# Shaping a minibinder against a nuclear transport factor 2 family protein

The target is a nuclear transport factor 2 family protein from Actinomycetes.

Target sequence: MEQQRMSNQLRALTDRADITSLVDRWLASLDDRRFDAGWARSMFTEDIRSEDPMGEHVGIAGHLESMRKLLVMFERTQHVGMNHIIDLDGDVARVRWNSINTHVLASQGGAEESERLFTSGGHFDADVVRTAEGWRFQRMSLHVTWTSGEPPVLPADA

Starting binder: MSEEIKKFVEEKSKDVKNAKELFELLKELLEKYGDEIDLIRVSVNSDGTAKVTIDGDEITVNLPEEKRIQFFSIRKTKDGSPEYKSLNLI

Folding the sequences together gives this model.
């Protein structure tokens, strides 16, 4: 009983650290702009679901392509995550974290950088699952609560 | 935009309460007038005010039950199906 209790406690601590690392690596990857299919499989399940009020997107390839298309609007970004709340239940967990996402819009006509900032603040909600190769996002959504600066004009291109 | 499209949005949006219902209305608009529309963009503020831009022309819609700040676009693809993009992931 004592050995089993200590083993369960160690597993829970390790799982929380690994889930926090997954979140932090996700945020860093958005800013680094270097992601491919191998990276995507290290982050997401094949059936990753992206939720917003308009509906749900399913699949790792579409999720990746959507992120690439959105990120090209910005010259640079910085995604900061904090205040992780992890509700761990065996091989699954719910994760919530606060996020402040700052974007430098692509320059047109030499505008000062301070005039091209768009910042959003809010939180992410995610479901994560343990696979044979580690923890992966299975569902994600961002809930924006405030912004600063002018939002980007979403591109017409599909 | 044509006066017919403007009238459609202004009249139909009176019963729209949140961003999801606005999205469904805009899909209906694309089904009826999609040959005349290249791109619809929506910016929703936290007070429920939504700015709907249809090929550069702007209409303001009030969403009394909406509290989320959101940005999305919707268009008709070459195959005739609607496609949308949202800033809610980054």
């Amino acid at each position: 009983m004592e050995q089993q209790r200590m083993s369960n406690q160690l597993r829970a601590l390790t799982d929380r650290a690994d889930i926090t690392s997954l979140v932090d690596r996700w945020l860093a990857s958005l800013d680094d702009r270097r992601f491919d299919a191998g990276w995507a499989r290290s982050m997401f399940t094949e059936d990753i679901r992206s939720e917003d009020p308009m509906g749900e997107h399913v699949g790792i390839a579409g999720h990746l392509e959507s992120m690439r298309k959105l990120l090209v609007m910005f010259e640079r970004t910085q995604h900061v995550g904090m205040n992780h709340i992890i509700d761990l239940d065996g091989d699954v967990a719910r994760v919530r974290w606060n996020s402040i996402n700052t974007h430098v819009l692509a320059s047109q006509g030499g505008a000062e950088e301070s005039e091209r900032l768009f910042t959003s603040g809010g939180h992410f909600d995610a479901d994560v699952v343990r696979t044979a190769e580690g923890w992966r996002f299975q569902r994600m959504s961002l809930h924006v609560t405030w912004t600063s600066g002018e939002p980007p004009v979403l591109p017409a291109d599909a | 935009m044509s006066e017919e499209i403007k009238k459609f949005v202004e009249e139909k949006s009176k019963d729209v309460k949140n961003a999801k219902e606005l999205f469904e209305l805009l899909k209906e608009l694309l089904e009826k007038y999609g040959d005349e529309i290249d791109l619809i963009r929506v910016s929703v503020n936290s007070d429920g005010t939504a700015k709907v831009t249809i090929d550069g022309d702007e209409i303001t819609v009030n969403l009394p039950e909406e509290k989320r700040i959101q940005f999305f676009s919707i268009r008709k693809t070459k195959d005739g199906s609607p496609e949308y993009k949202s800033l809610n992931l980054i």

Every structure and outcome here is a model's prediction, plausible but untested by experiment.

## Around the target's P53–M54 loop

Does K20D/Q70H/Y84N retain, exceed or fall short of the binding of the starting design, our current lead?

Prediction: It falls short. In the lead, binder Y84 hydrogen-bonds to target D52 and rests against target M54, while binder Q70 meets target P53 and binder K20 grazes it. The variant cannot be placed reliably. Losing the tyrosine ring may matter, but the three substitutions cannot be separated.

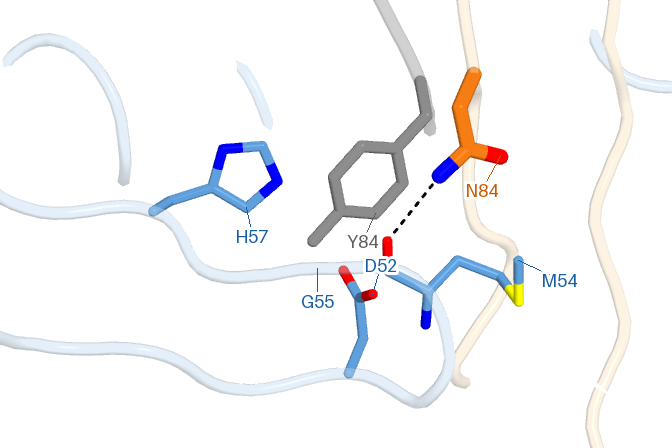
Y84N near target D52, M54 and H57, with the old side chain gray, the new one orange and target residues blue. The close-ups each come from a single predicted structure, whose polar contacts are dashed; the description keeps to bonds found in a majority of the models.

Is K20F alone an upgrade over the current lead?

Prediction: No, it's a downgrade. An aromatic ring replaces the lysine in the binder's second helix that brushed target P53, and no dependable pose emerges. This edge position may prefer a flexible, polar side chain.

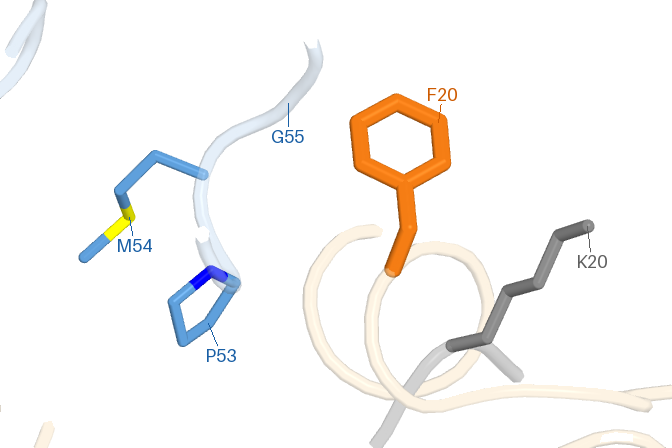
K20F beside target P53, M54 and G55.

How does F72E fare against the target, compared with the current lead?

Prediction: It fares worse. F72, on the binder's fourth strand, lies against target M54. With glutamate the pose becomes uncertain, plausibly because a charge is a poor partner for a greasy methionine.

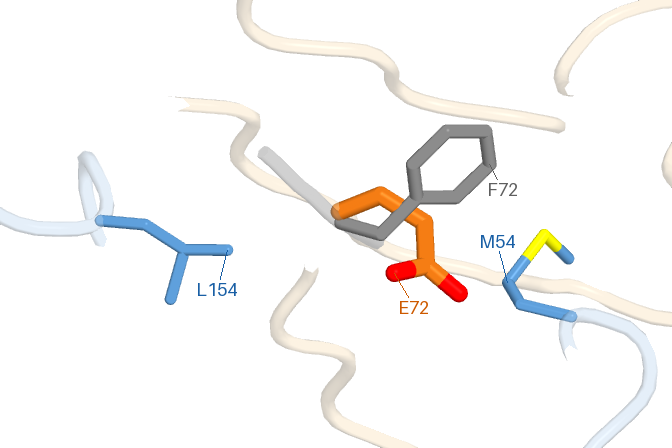
F72E, overlaid on the earlier design's pose, with target M54 and L154.

## The target's loop and C-terminal tail

If F23L/F71N were the only difference from the current lead, would binding remain the same?

Prediction: Yes, about the same, so the lead stays. In the binder's second helix, L23 meets target M54 as F23 did. Binder N71 only skims target T147 and P151, where F71 pressed against target F118 and P151. New contacts, binder R68 with target P53 and binder K85 with target L154, may compensate.

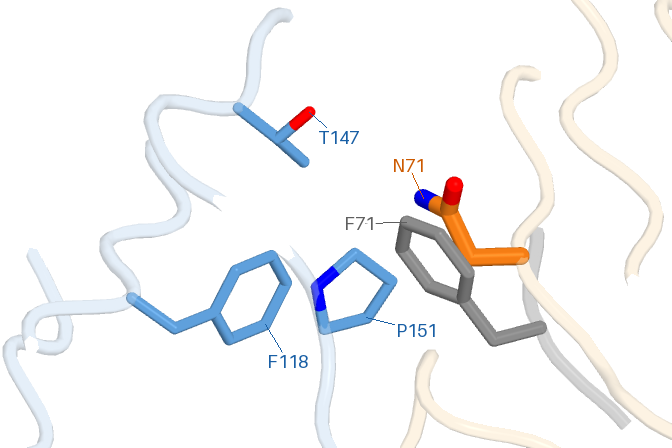
F71N with target F118, T147 and P151.

Does K20R/S73Q match, exceed or fall short of the current lead's binding?

Prediction: It exceeds it and becomes the lead. On the fourth strand, binder Q73 keeps serine's contact with target L154 and adds a hydrogen bond to its backbone, probably through longer reach. Binder R20 only brushes target P53 through G55, while binder R41 gains bonds to the backbone of target P151 and P152. The tail bonds offer an explanation, though neither substitution is tested alone.

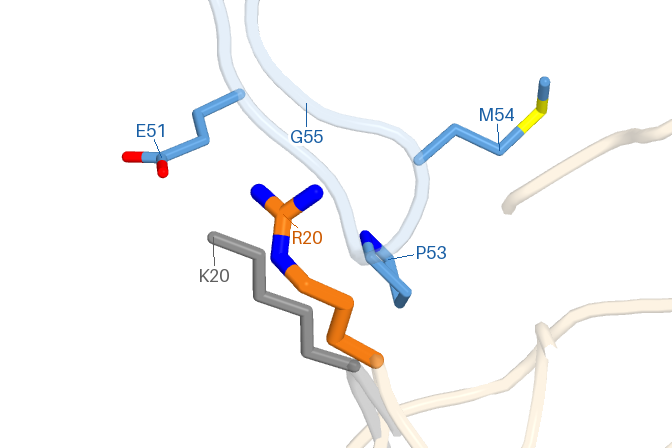
K20R near target E51, P53, M54 and G55.

Is F23D/F71S a step up from the current lead?

Prediction: No, it's a large step down. The binder loses the rings that met target M54 (F23) and target F118, T147 and P151 (F71), and has no trustworthy pose. Since polar N71 was tolerated earlier, placing a charge beside target M54 seems the likelier problem.

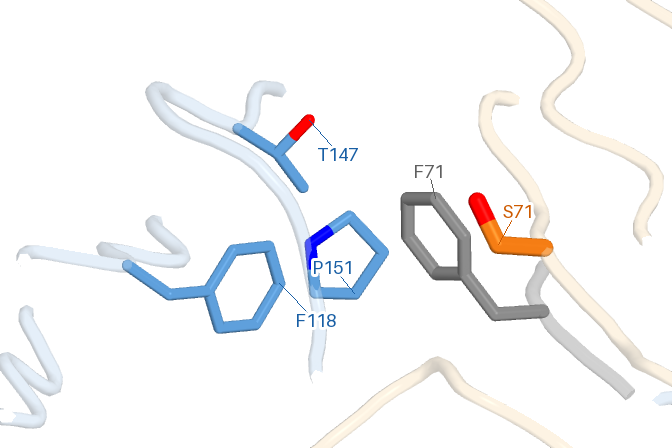
F71S with target F118, T147 and P151.

## The target's H143–T147 strand and S66–L71 helix

How does R68E/Q70H/L89Q compare with the current lead?

Prediction: It fares better, and all three substitutions carry forward. Binder loop residue E68 hydrogen-bonds to target H143, which arginine hardly reached, and neighbouring I69 gains a backbone-to-backbone bond with target V144. Binder H70 sits more fully against target P53 than glutamine did, and binder Q89 trades leucine's glancing contacts for a bond to target S66. Together these apparently outweigh binder R41 losing hold of the target's tail.

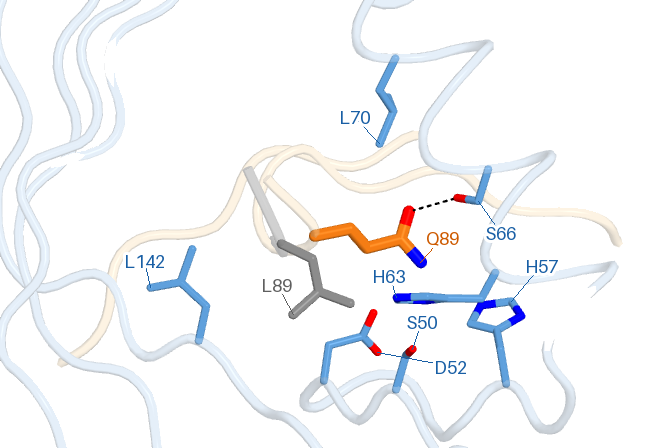
L89Q among target S50, D52, H63, S66 and L70.

Would binding stay the same with only A19S/E65K/E83L/K85G added to the current lead?

Prediction: No, it would increase, making this the lead. On the fifth strand, binder L83 reaches target K69 and L154, where glutamate had no lasting contact, while binder G85 gives up lysine's bond to the backbone of target P155. Binder position 19 still grazes target P53, and position 65 stays clear. Binder R20 and R41 gain bonds to the backbone of target M54 and P152, respectively. No single substitution can claim the gain.

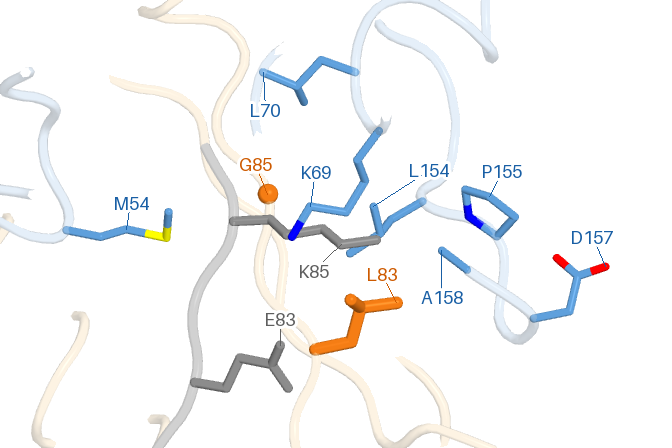
K85G and E83L near target M54, K69, L70, L154 and P155.

Does L39H/Q89L retain, surpass or fall below the current lead's binding?

Prediction: It roughly retains it and is not adopted. On the first strand, binder H39 engages target V153 more than leucine did, but binder R41 loses its bond to target P152. Glutamine and leucine at binder position 89 both lie against target D52 and L70, suggesting a tolerant site.

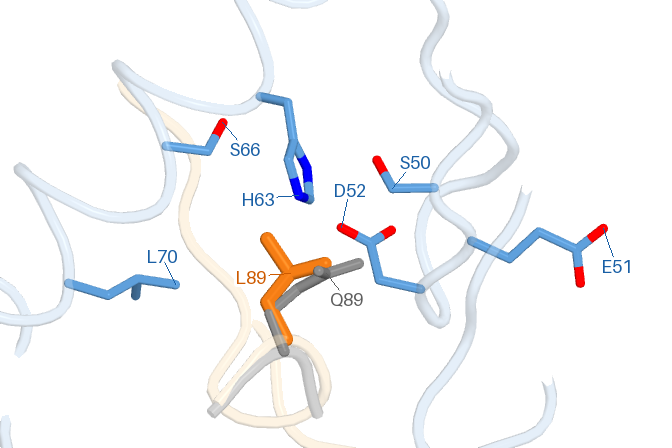
Q89L near target D52, H63, S66 and L70.

Is F23I/E68Q/H70F/I90V an upgrade over the current lead?

Prediction: No, it's a downgrade. Binder Q68 loses the bond to target H143, and the shorter V90 at the binder's end keeps target L70 and L71 but misses F74. Binder I23 and F70 still meet the target's P53–M54 loop, though binder R20 loses contacts there. Any of these losses could contribute.

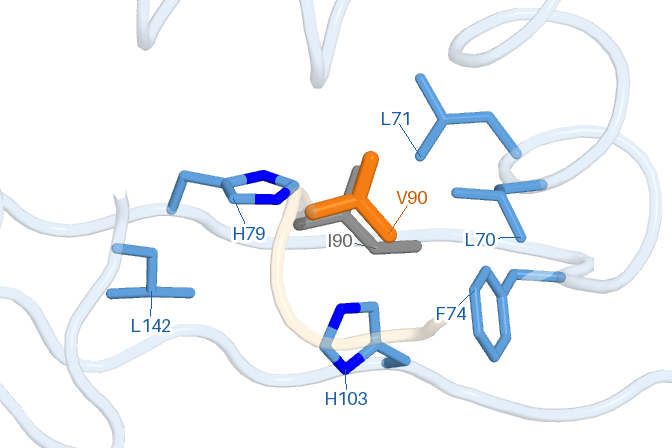
I90V among target L70, L71, F74 and H103.

## The target's tail and strand edge

How does R20P/R41K/R75Q/L83A fare beside the current lead?

Prediction: It fares far worse. The three binder arginines all bonded to target backbone: R20 at M54, R41 at P151 and P152, and R75 at L154. Their replacements keep none of these bonds, and R41's salt bridge to target E150 also disappears. Binder A83 touches target D157 instead of K69 and L154. Arginine's reach and multiple donors probably suit these backbone carbonyls.

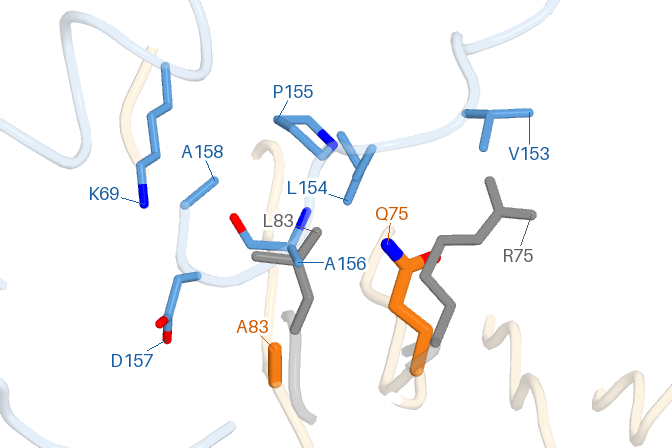
R75Q and L83A with target K69, L154, A156 and D157.

If E68L/I69L were the only change to the current lead, would binding hold steady?

Prediction: No, it would drop sharply. Binder L68, whose side chain cannot hydrogen-bond, leaves target H143 for P53. Binder L69 still touches target V144 but loses the backbone bond there, along with target T145 and W146. Beta-branched isoleucine may better support strand-like pairing.

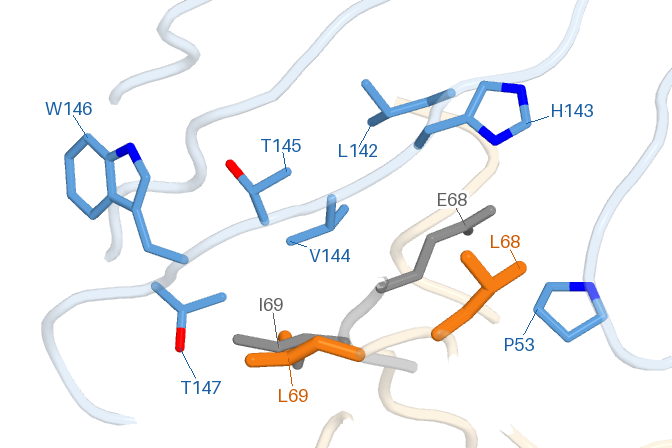
I69L and E68L near target P53, H143, V144 and W146.

Does F23L/E68G/H70N/Q73A retain, exceed or fall short of the current lead's binding?

Prediction: It falls far short. Binder L23 and N70 preserve contact with target M54 and P53. However, binder G68 abandons target H143, and binder A73 cannot make glutamine's bonds to the backbone of target P152 and L154. Losing polar anchors at both strand and tail is a plausible cause.

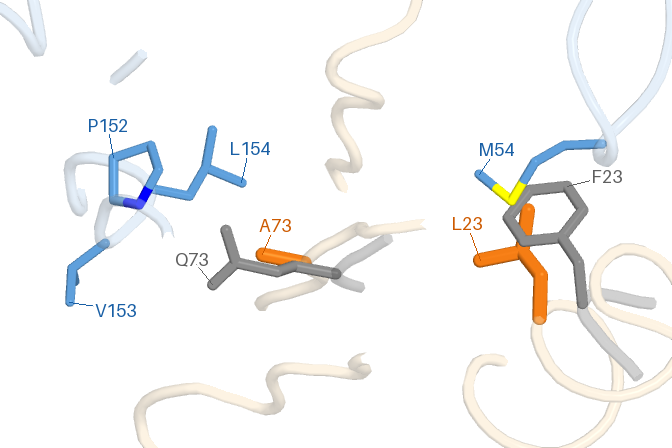
Q73A and F23L with target M54, P152, V153 and L154.

Is K76M an improvement on the current lead?

Prediction: Yes, and it takes over as lead. This fourth-strand lysine only grazed target A156, and methionine makes no persistent contact. Binder T77 gains target D157 while binder L83 loosens from target L154. The contacts do not clearly explain the gain.

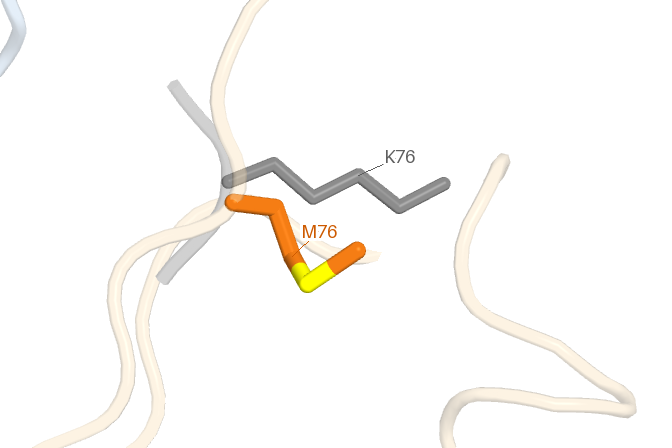
K76M, with no target residue close enough to draw.

How does E68L/F72W/Q73M/L83H do relative to the current lead?

Prediction: It does far worse. Binder W72 keeps target P53 and M54, and binder position 83 remains peripheral. Binder M73 touches target V153, L154 and the target's own M73, but lacks glutamine's hydrogen bonds. Binder L68 loses the bond to target H143, and I69's backbone pairing with target V144 goes too. Nonpolar contact seems a poor replacement for these bonds.

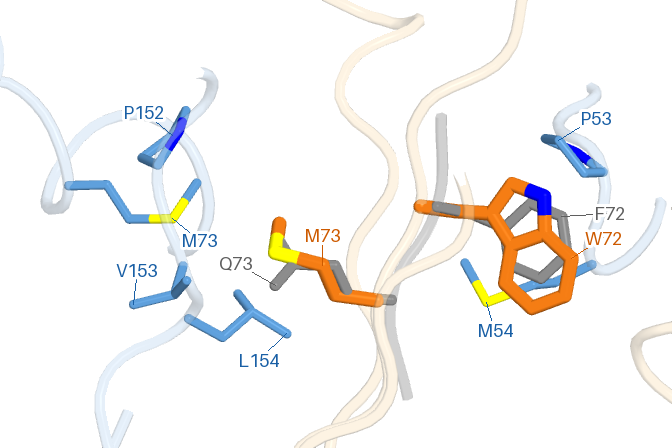
Q73M and F72W near target P53, M54, M73 and L154.

## The pocket by target L71 and the binder's loops

Would binding be unchanged if K67Y/Q73W/I90Y were the only difference from the current lead?

Prediction: No, it would decrease greatly. In the lead, binder I90 nestles against target L70, L71 and F74, binder Q73 bonds to the target's tail, and binder K67 skims target V144 and T145. The variant has no reliable placement, so crowding by the large rings is only a guess.

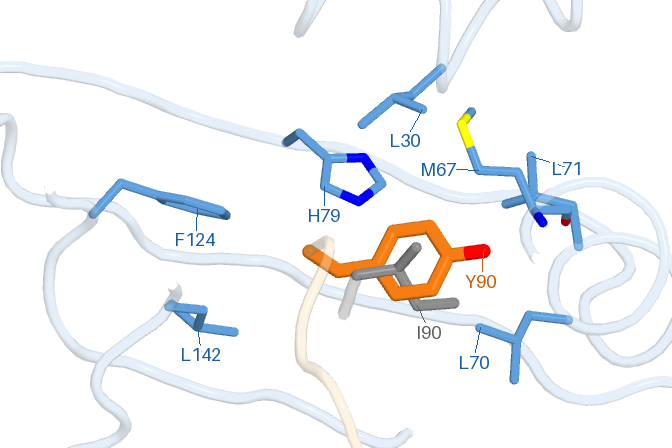
I90Y among target L30, M67, L70, L71 and H79.

Does V16A/D55N keep, beat or trail the current lead's binding?

Prediction: It keeps about the same binding, and the lead stands. Neither binder loop position makes lasting contact with the target before or after, which fits the outcome.

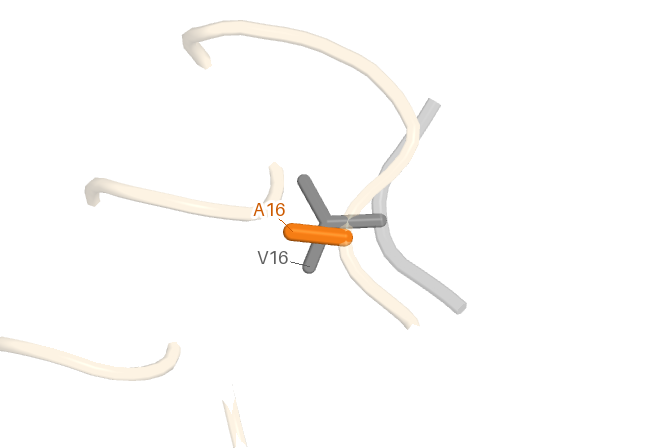
V16A, with no target residue near enough to show.

## The whole interface

The best design is the K76M variant, which also carries A19S/K20R/E65K/R68E/Q70H/S73Q/E83L/K85G/L89Q. It is predicted to bind far better than the start, with a confidently modelled interface.

Its sequence: MSEEIKKFVEEKSKDVKNSRELFELLKELLEKYGDEIDLIRVSVNSDGTAKVTIDGDEITVNLPKEKEIHFFQIRMTKDGSPLYGSLNQI

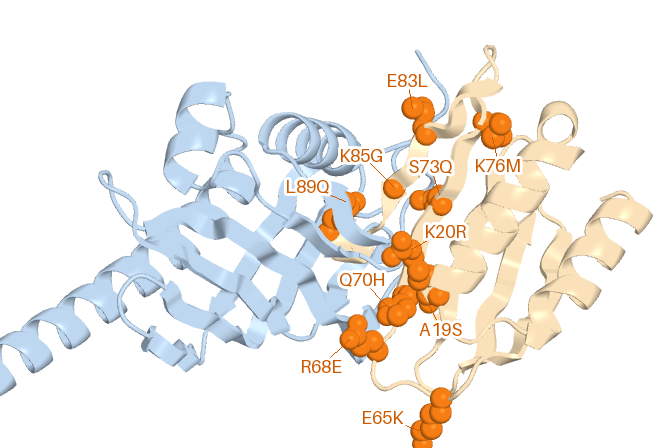
The final complex, with the target pale blue, the binder pale orange and side chains that differ from the start as orange spheres.

What does this target want from a binder? The predictions favor nonpolar side chains at binder positions 23 and 72 against target M54, with binder Y84 alongside, and isoleucine at binder position 90 against target L70, L71 and F74. They also favor hydrogen bonds around that packing: binder E68 to target H143, the backbone of binder I69 to target V144, binder R20 to the target's P53–M54 loop, and the binder's long donors R41, Q73 and R75 to the backbone of the target's tail. Binder positions 39, 71 and 89 appear more forgiving.

The predictions disfavor acidic residues facing target M54, phenylalanine at binder position 20, and substitutions that remove the hydrogen bonds at binder positions 68 and 73. Most of these preferences are inferred from combined substitutions, so each position's share remains uncertain.